Designing a minibinder against a Bacteroidota rhomboid protease

The most distinctive residue at this site is a serine, which in rhomboid proteases works with a histidine to cut proteins inside the membrane. Our target is a rhomboid family intramembrane serine protease from Bacteroidota, and the binder has 93 residues. All structures and binding outcomes here are computed, with no experiments behind them.

Target sequence: MPQISPGLKNLLIIMSLMGLAQIALPKIGFDTEQFCVYYPDSPNFKLWQLMTHIFCHGGIGHFLFNGIALYSFGAVVETRIGTTRFIQLFFISALGAILLHFSETAWITNNEFETIIPNIASGIEQKQYHPMLGASGAVYGVMVAFALLYPNESMIFLFIPYPIKAKYLVPVIVGLDVFLGIGNFSEDNIAHFAHIGGAVAGFLLILYWKQKL

Starting binder: MSLRDLLSEEEYEELQDFAEILSELLKKYQGEDDPDAQEQEEAKDRIHEAAEDGDSAAAIEATLEAVRVMLRAIDRNPELAFLAMQAAMRMRR

Co-folded model of the target and the binder:
Amino acid sequence: MPQISPGLKNLLIIMSLMGLAQIALPKIGFDTEQFCVYYPDSPNFKLWQLMTHIFCHGGIGHFLFNGIALYSFGAVVETRIGTTRFIQLFFISALGAILLHFSETAWITNNEFETIIPNIASGIEQKQYHPMLGASGAVYGVMVAFALLYPNESMIFLFIPYPIKAKYLVPVIVGLDVFLGIGNFSEDNIAHFAHIGGAVAGFLLILYWKQKL
Amino acid sequence: MSLRDLLSEEEYEELQDFAEILSELLKKYQGEDDPDAQEQEEAKDRIHEAAEDGDSAAAIEATLEAVRVMLRAIDRNPELAFLAMQAAMRMRR
Repeated sequence: MPQISPGLKNLLIIMSLMGLAQIALPKIGFDTEQFCVYYPDSPNFKLWQLMTHIFCHGGIGHFLFNGIALYSFGAVVETRIGTTRFIQLFFISALGAILLHFSETAWITNNEFETIIPNIASGIEQKQYHPMLGASGAVYGVMVAFALLYPNESMIFLFIPYPIKAKYLVPVIVGLDVFLGIGNFSEDNIAHFAHIGGAVAGFLLILYWKQKL
Repeated sequence: MSLRDLLSEEEYEELQDFAEILSELLKKYQGEDDPDAQEQEEAKDRIHEAAEDGDSAAAIEATLEAVRVMLRAIDRNPELAFLAMQAAMRMRR
């Protein structure tokens, strides 16, 4: 079993501690939803949520699969670029994700607000949006970094019956997120623009460091 | 509150779904006769049993074993790593 690199280890420990808190603390009356991130004009918004939401997850399964994904890509990427750059990649990709997610939310809110009959009884409720959470934007940036560093490594996509090199698969996946995000074809809460933001941030960071690698 | 009551019914259901997905992935991409696929199926069965019994400690132990099996499978075949990311997107609540 390969050893967990130091940066990845710390991120996984923090994710696990928050995961345990999200399971245990609500049962004694402590609201862990405050660690997720709300849209900035929400009365529930706090500046620290820009950091804490990364380690929150919508459920045990969401946490477990993000953990496996981060482990699988993160160890290889951290070994290649070093611990400091890996930590920067993780958090900057998460910030890229939240930035694009907020931009998407602002777009939807402005258009929906303009077309909605004034909701006198619930006016405050329109400023409270469902909070965003999860490491997947950061994991997306780490995956993009992996694809740029190891473009010829094979990856498996569920709907394709054979392995595909990362240099081909990753652009297609990002393109699908763009298509689905712009087309608004999904009714789910998938933050397609968060994934795009994480991917762009990861791409730009690796290009920047490429001149120094 | 005791450790036996740590997990809610919803959380047990999530662990069962997690275990089903992991077992399906290994059977599909490693083969039903693969030792890791067989161990993953056994862990899945223990998670289902623990969930039926309401035994949070047993469920957590079986879940950790399912994770260890998956990580070992990924170490053997790194191509599997992206499947975990795809599964995470499907399990978003």

That serine is the target's S136, and its partner is H195. The binder's helix 4 runs between the target's helical residues F65, A69 and F73 and a loop that includes S154 through L158. Helix 1 lies against target I60, L64 and F65, while the binder's N-terminal loop reaches target K27. Every swap is in the binder, and each design is compared with the current lead, initially the starting sequence.

Y12F with E79M makes predicted binding weaker. Position 12, in helix 1, has no lasting contact with the target as either residue. E79, in helix 4, rests against target S154, I156 and P163 and forms a backbone-to-backbone hydrogen bond with I156. Methionine keeps those neighbors and adds M155, but the bond disappears. That is a plausible cause, though this pair cannot separate the two swaps.

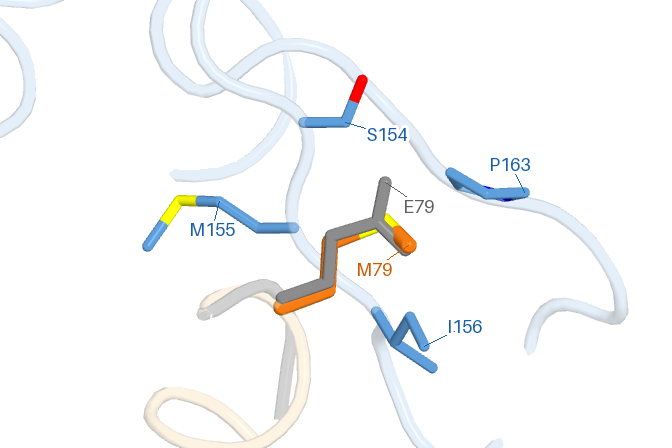
E79M beside target S154, M155, I156 and P163, with the old side chain gray, the new one orange and target residues blue. Only one of the repeated predictions is pictured each time, with dashes for its possible hydrogen bonds; the text counts only contacts that most of the models share.

Following D75E, the modelled complex shows essentially unchanged binding. D75, in helix 3, touches target P2, whereas the longer glutamate only grazes target M1 and P2. The charge is conserved, and this peripheral contact seems to matter little. The lead stays.

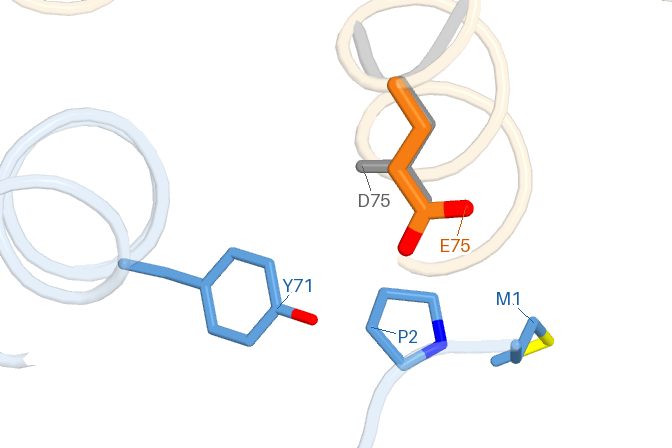
D75E with target M1, P2 and Y71.

The outcome of E79H is a large predicted loss of binding. Histidine stays against target S154, I156 and P163, but trades the backbone bond with I156 for a hydrogen bond to the backbone of S154. Binder M70, L71 and R92 also lose contacts. The rigid ring may shift how helix 4 sits, and the replacement bond does not appear to compensate.

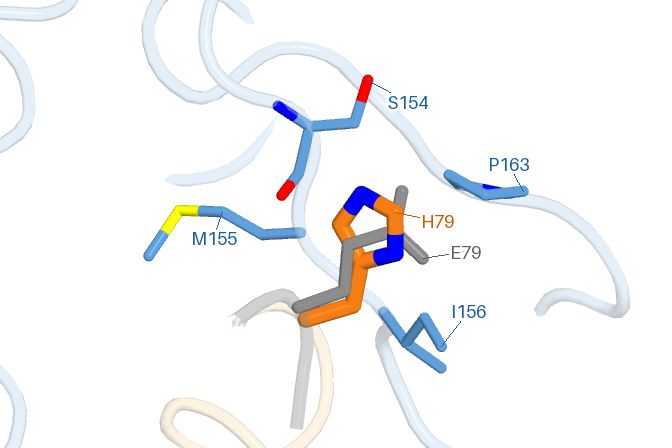
E79H with target S154, M155, I156 and P163.

A87W leaves the binder's predicted hold on the target tighter than the current lead's. Alanine at this helix 4 position touches only target F65, while tryptophan spans F65 and L158. Binder M85 also picks up target F73, and M91 picks up H62. The broad indole probably fills hydrophobic space between the target's helix and loop that a methyl group leaves empty. This design becomes the lead.

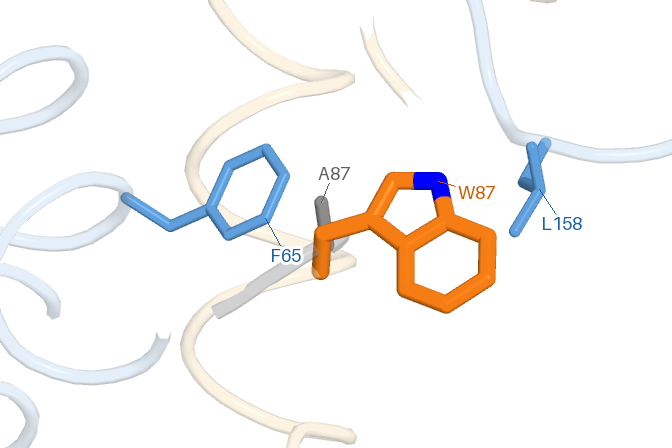
A87W with target F65 and L158.

E79M, now alone on the W87 background, makes computed binding weaker. Methionine again adds target M155 and loses the backbone bond to I156. Nearby, binder F82 gives up target L169 and I173 for F146. So this swap is unfavorable without Y12F, and since a side chain cannot make a backbone-to-backbone bond itself, it presumably acts by changing how the chains line up.

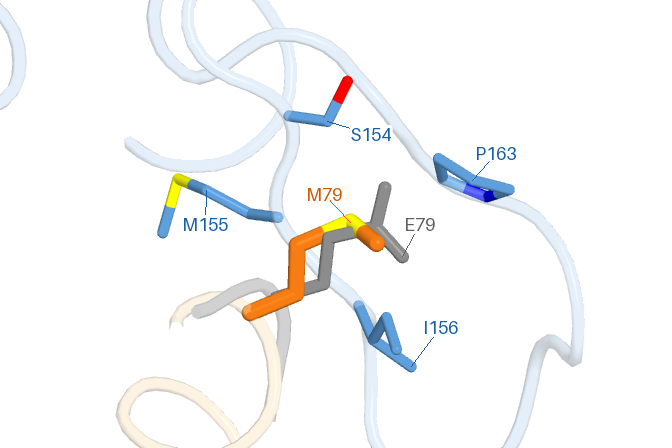
E79M with target S154, M155, I156 and P163.

Following L6P and T63A, the complex shows severely impaired binding in the prediction. L6, in the N-terminal loop, lies against target I23 and A24. Proline retains the backbone hydrogen bond to target K27 but reaches neither of them. In helix 3, alanine loses the contact T63 makes with target L64. Both swaps remove nonpolar contact, so either or both could be responsible.

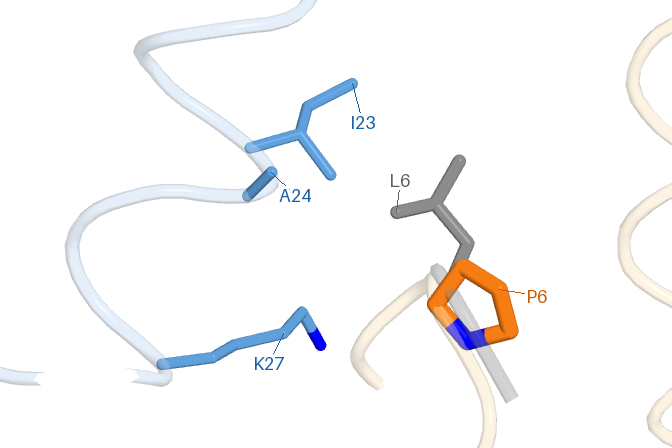
L6P with target I23, A24 and K27.

The outcome of L83A is a steep drop in predicted binding. L83 extends from helix 4 onto target I156 and L158, which alanine hardly reaches. Binder Q86 also loses its hydrogen bond to the I156 backbone, and M85 loses target Y140. A bulky hydrophobic side chain here likely steadies the target loop, helping neighboring polar contacts form.

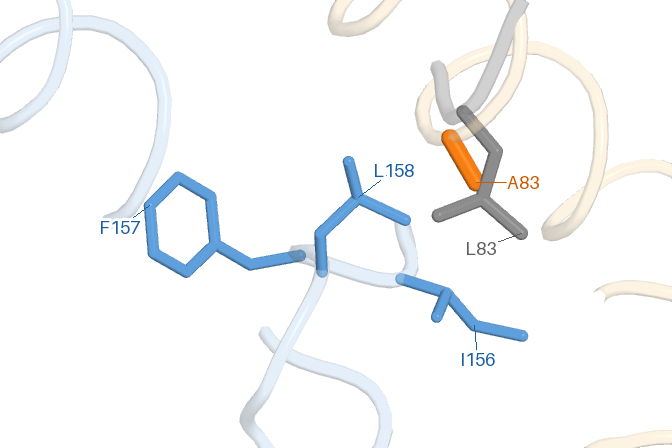
L83A with target I156, F157 and L158.

V69T leaves the modelled grip about where the current lead has it. Neither residue at this helix 3 position makes a sustained target contact. Threonine is close to valine in shape, and its hydroxyl seems to be tolerated. The swap is not kept.

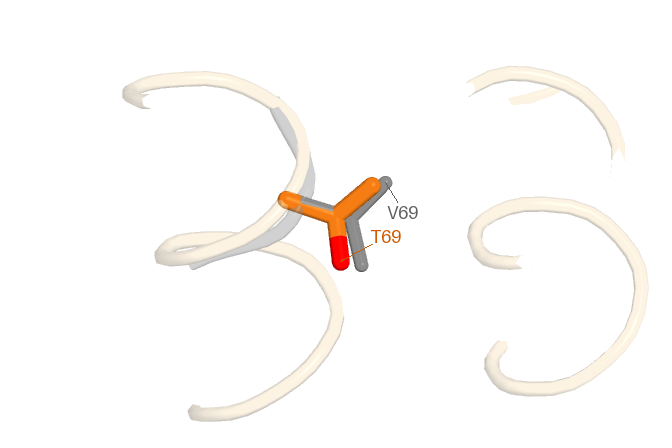
V69T, with no target residue close enough to be drawn.

L15T with D75P makes predicted binding much weaker. In helix 1, threonine still touches target I60, though it offers less hydrophobic surface than leucine. Proline at 75 loses target P2 and, lacking an amide hydrogen, may distort helix 3. Binder E14 loses its bond to the target G61 backbone, and T63 loses target L64. This suggests a wider disturbance that cannot be assigned to either swap.

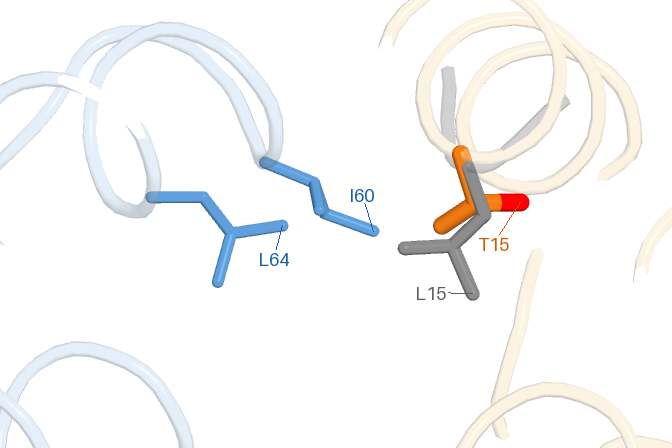
L15T with target I60 and L64.

Following R92A, the complex shows about the same computed binding. In this comparison the arginine, in the binder's C-terminal loop, only brushes target N189. Alanine has glancing contacts with target H62, S136, N189, I190, A191 and H195. Neither is firmly engaged, which may be why the long charged side chain is dispensable. The lead is unchanged.

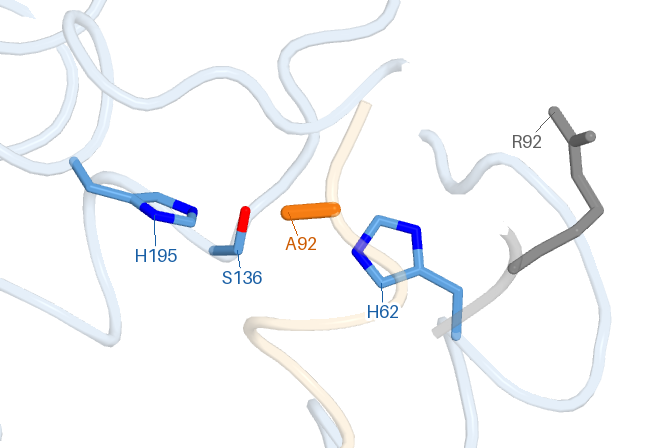
R92A with target H62, S136 and H195, the old binder overlaid on the new pose.

The outcome of S8D with M89E is a predicted gain in binding. S8, in the N-terminal loop, scarcely meets target K27, whereas aspartate sits against it and forms a salt bridge. In helix 4, M89 touches target Y140 and H195. Glutamate gives up Y140, keeps H195 and hydrogen bonds to S136. Binder R90 also gains target L158, and R93 gains a backbone bond with target G58. Each new carboxylate has a suitable partner, so both may contribute, but neither is tested alone. Both join W87 in the new lead.

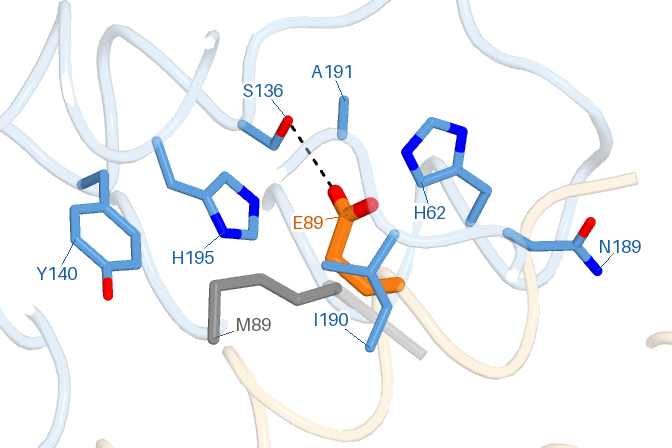
M89E with target H62, S136, Y140, N189, I190, A191 and H195.

E79V with Q86D leaves the predicted hold looser than the current lead's. Valine touches target I156 and F157 but loses S154, P163 and the backbone bond to I156. One or two turns along helix 4, Q86 lies against target F157 and L158 and hydrogen bonds to the backbones of I156 and L158. Aspartate keeps none of this, probably because it is shorter and has no side-chain amide to donate hydrogen bonds. Both swaps loosen the attachment to the same loop, and their shares are unknown.

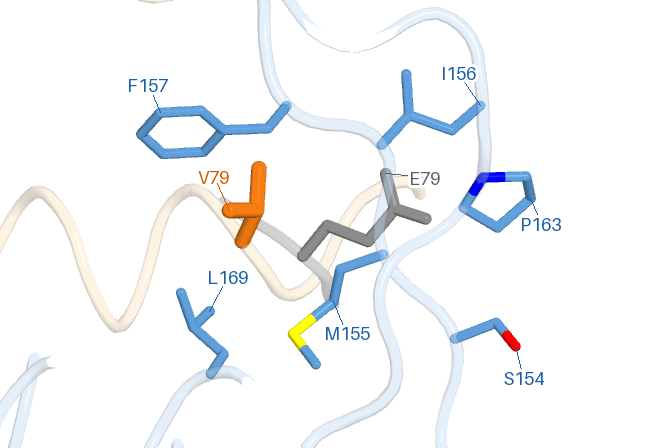
E79V with target S154, M155, I156, F157, P163 and L169.

E79K with R92K makes no real difference to predicted binding. Despite reversing the charge, K79 preserves the contacts with target S154, I156 and P163, along with the backbone bond to I156. K92 keeps the arginine's contact with target H62 and adds L133. Unless the swaps offset each other, position 79 appears to depend more on backbone pairing than on charge. The lead stays.

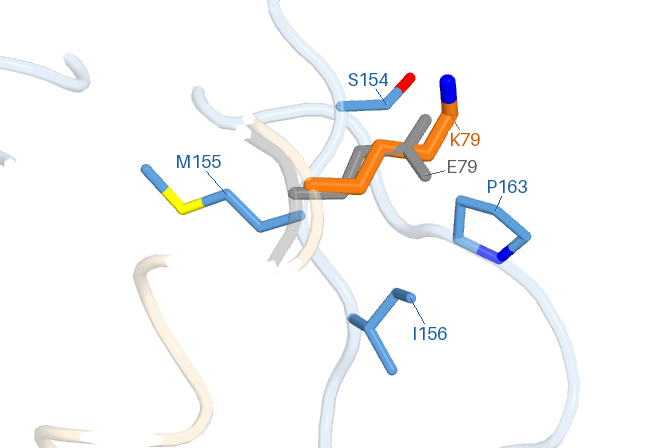
E79K with target S154, M155, I156 and P163.

Following E14F, the modelled complex shows badly impaired binding. E14, in helix 1, nestles against target G59 and I60 and hydrogen bonds to the backbones of I60 and G61, where a target helix begins. Such helix starts expose amide groups that suit a carboxylate. Phenylalanine cannot replace those bonds and finds no stable contact, and binder R93 loses its bond to target G58. The likely explanation is the loss of a polar anchor.

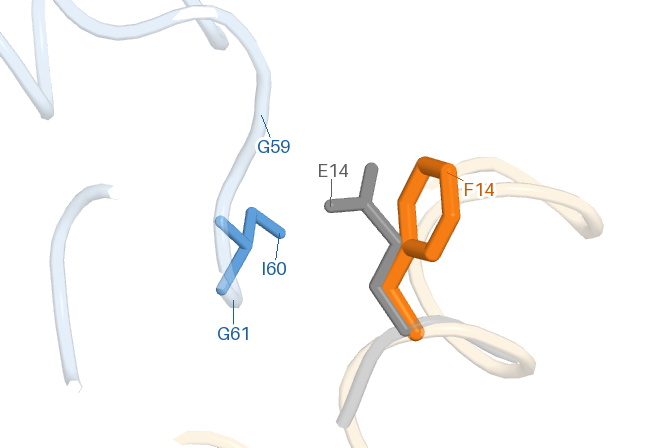
E14F with target G59, I60 and G61.

The outcome of L83I with M85L is no real change in computed binding. Isoleucine at 83 keeps target I156 but loses L158. Leucine at 85 retains methionine's contacts with target A69, V139, Y140 and M143 and adds S136. Both helix 4 positions remain bulky and hydrophobic, which probably explains the tolerance. Neither swap is carried forward.

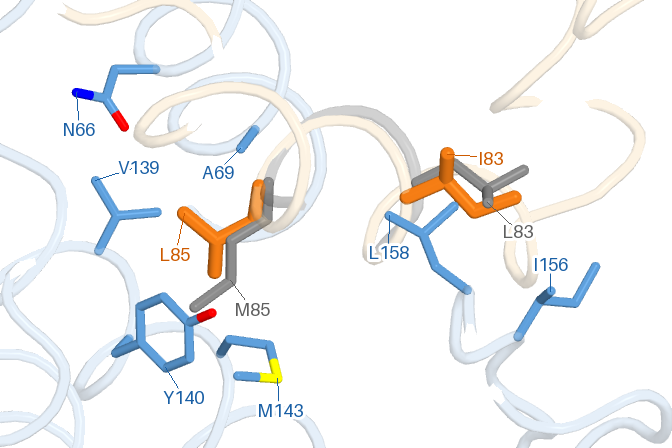
M85L and L83I with target N66, A69, V139, Y140, M143, I156 and L158.

The best design overall carries S8D, A87W and M89E. Its predicted binding is far better than the starting binder's, and its interface is modelled with confidence.

Final binder: MSLRDLLDEEEYEELQDFAEILSELLKKYQGEDDPDAQEQEEAKDRIHEAAEDGDSAAAIEATLEAVRVMLRAIDRNPELAFLAMQWAERMRR

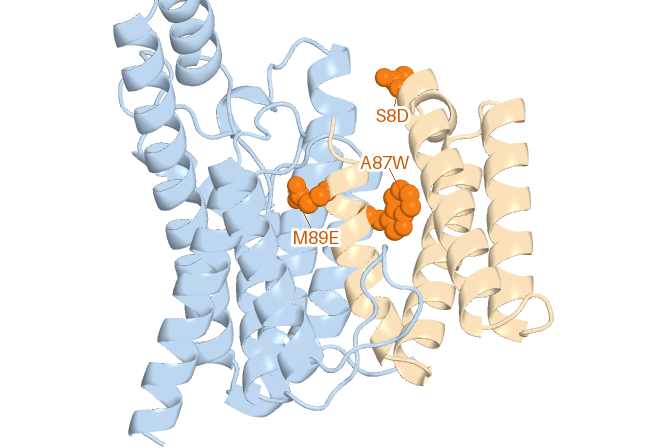
The whole final complex, with the target pale blue, the binder pale orange and side chains that differ from the start as orange spheres.

For this target, the predictions favor a hydrophobic face on binder helix 4: a large aromatic at 87 spanning target F65 and L158, leucine or isoleucine at 83 against I156, and methionine or leucine at 85. Binder F18 and F82 also make broad contacts, though neither is varied. Around that core, they favor a carboxylate at 14 for the target's I60 and G61 backbone, and the acidic pair at 8 and 89 facing target K27 and S136. Position 79 does best with a residue that preserves the backbone bond to target I156, as glutamate and lysine do here.

The predictions argue against shrinking 83 to alanine, putting phenylalanine at 14, or using methionine or histidine at 79. They also disfavor the pairs L6P with T63A, L15T with D75P, and E79V with Q86D, so the original residues are the safer choice there. Binder positions 69 and 92 tolerate the changes tried, as does 75 for glutamate, but none offers a predicted gain.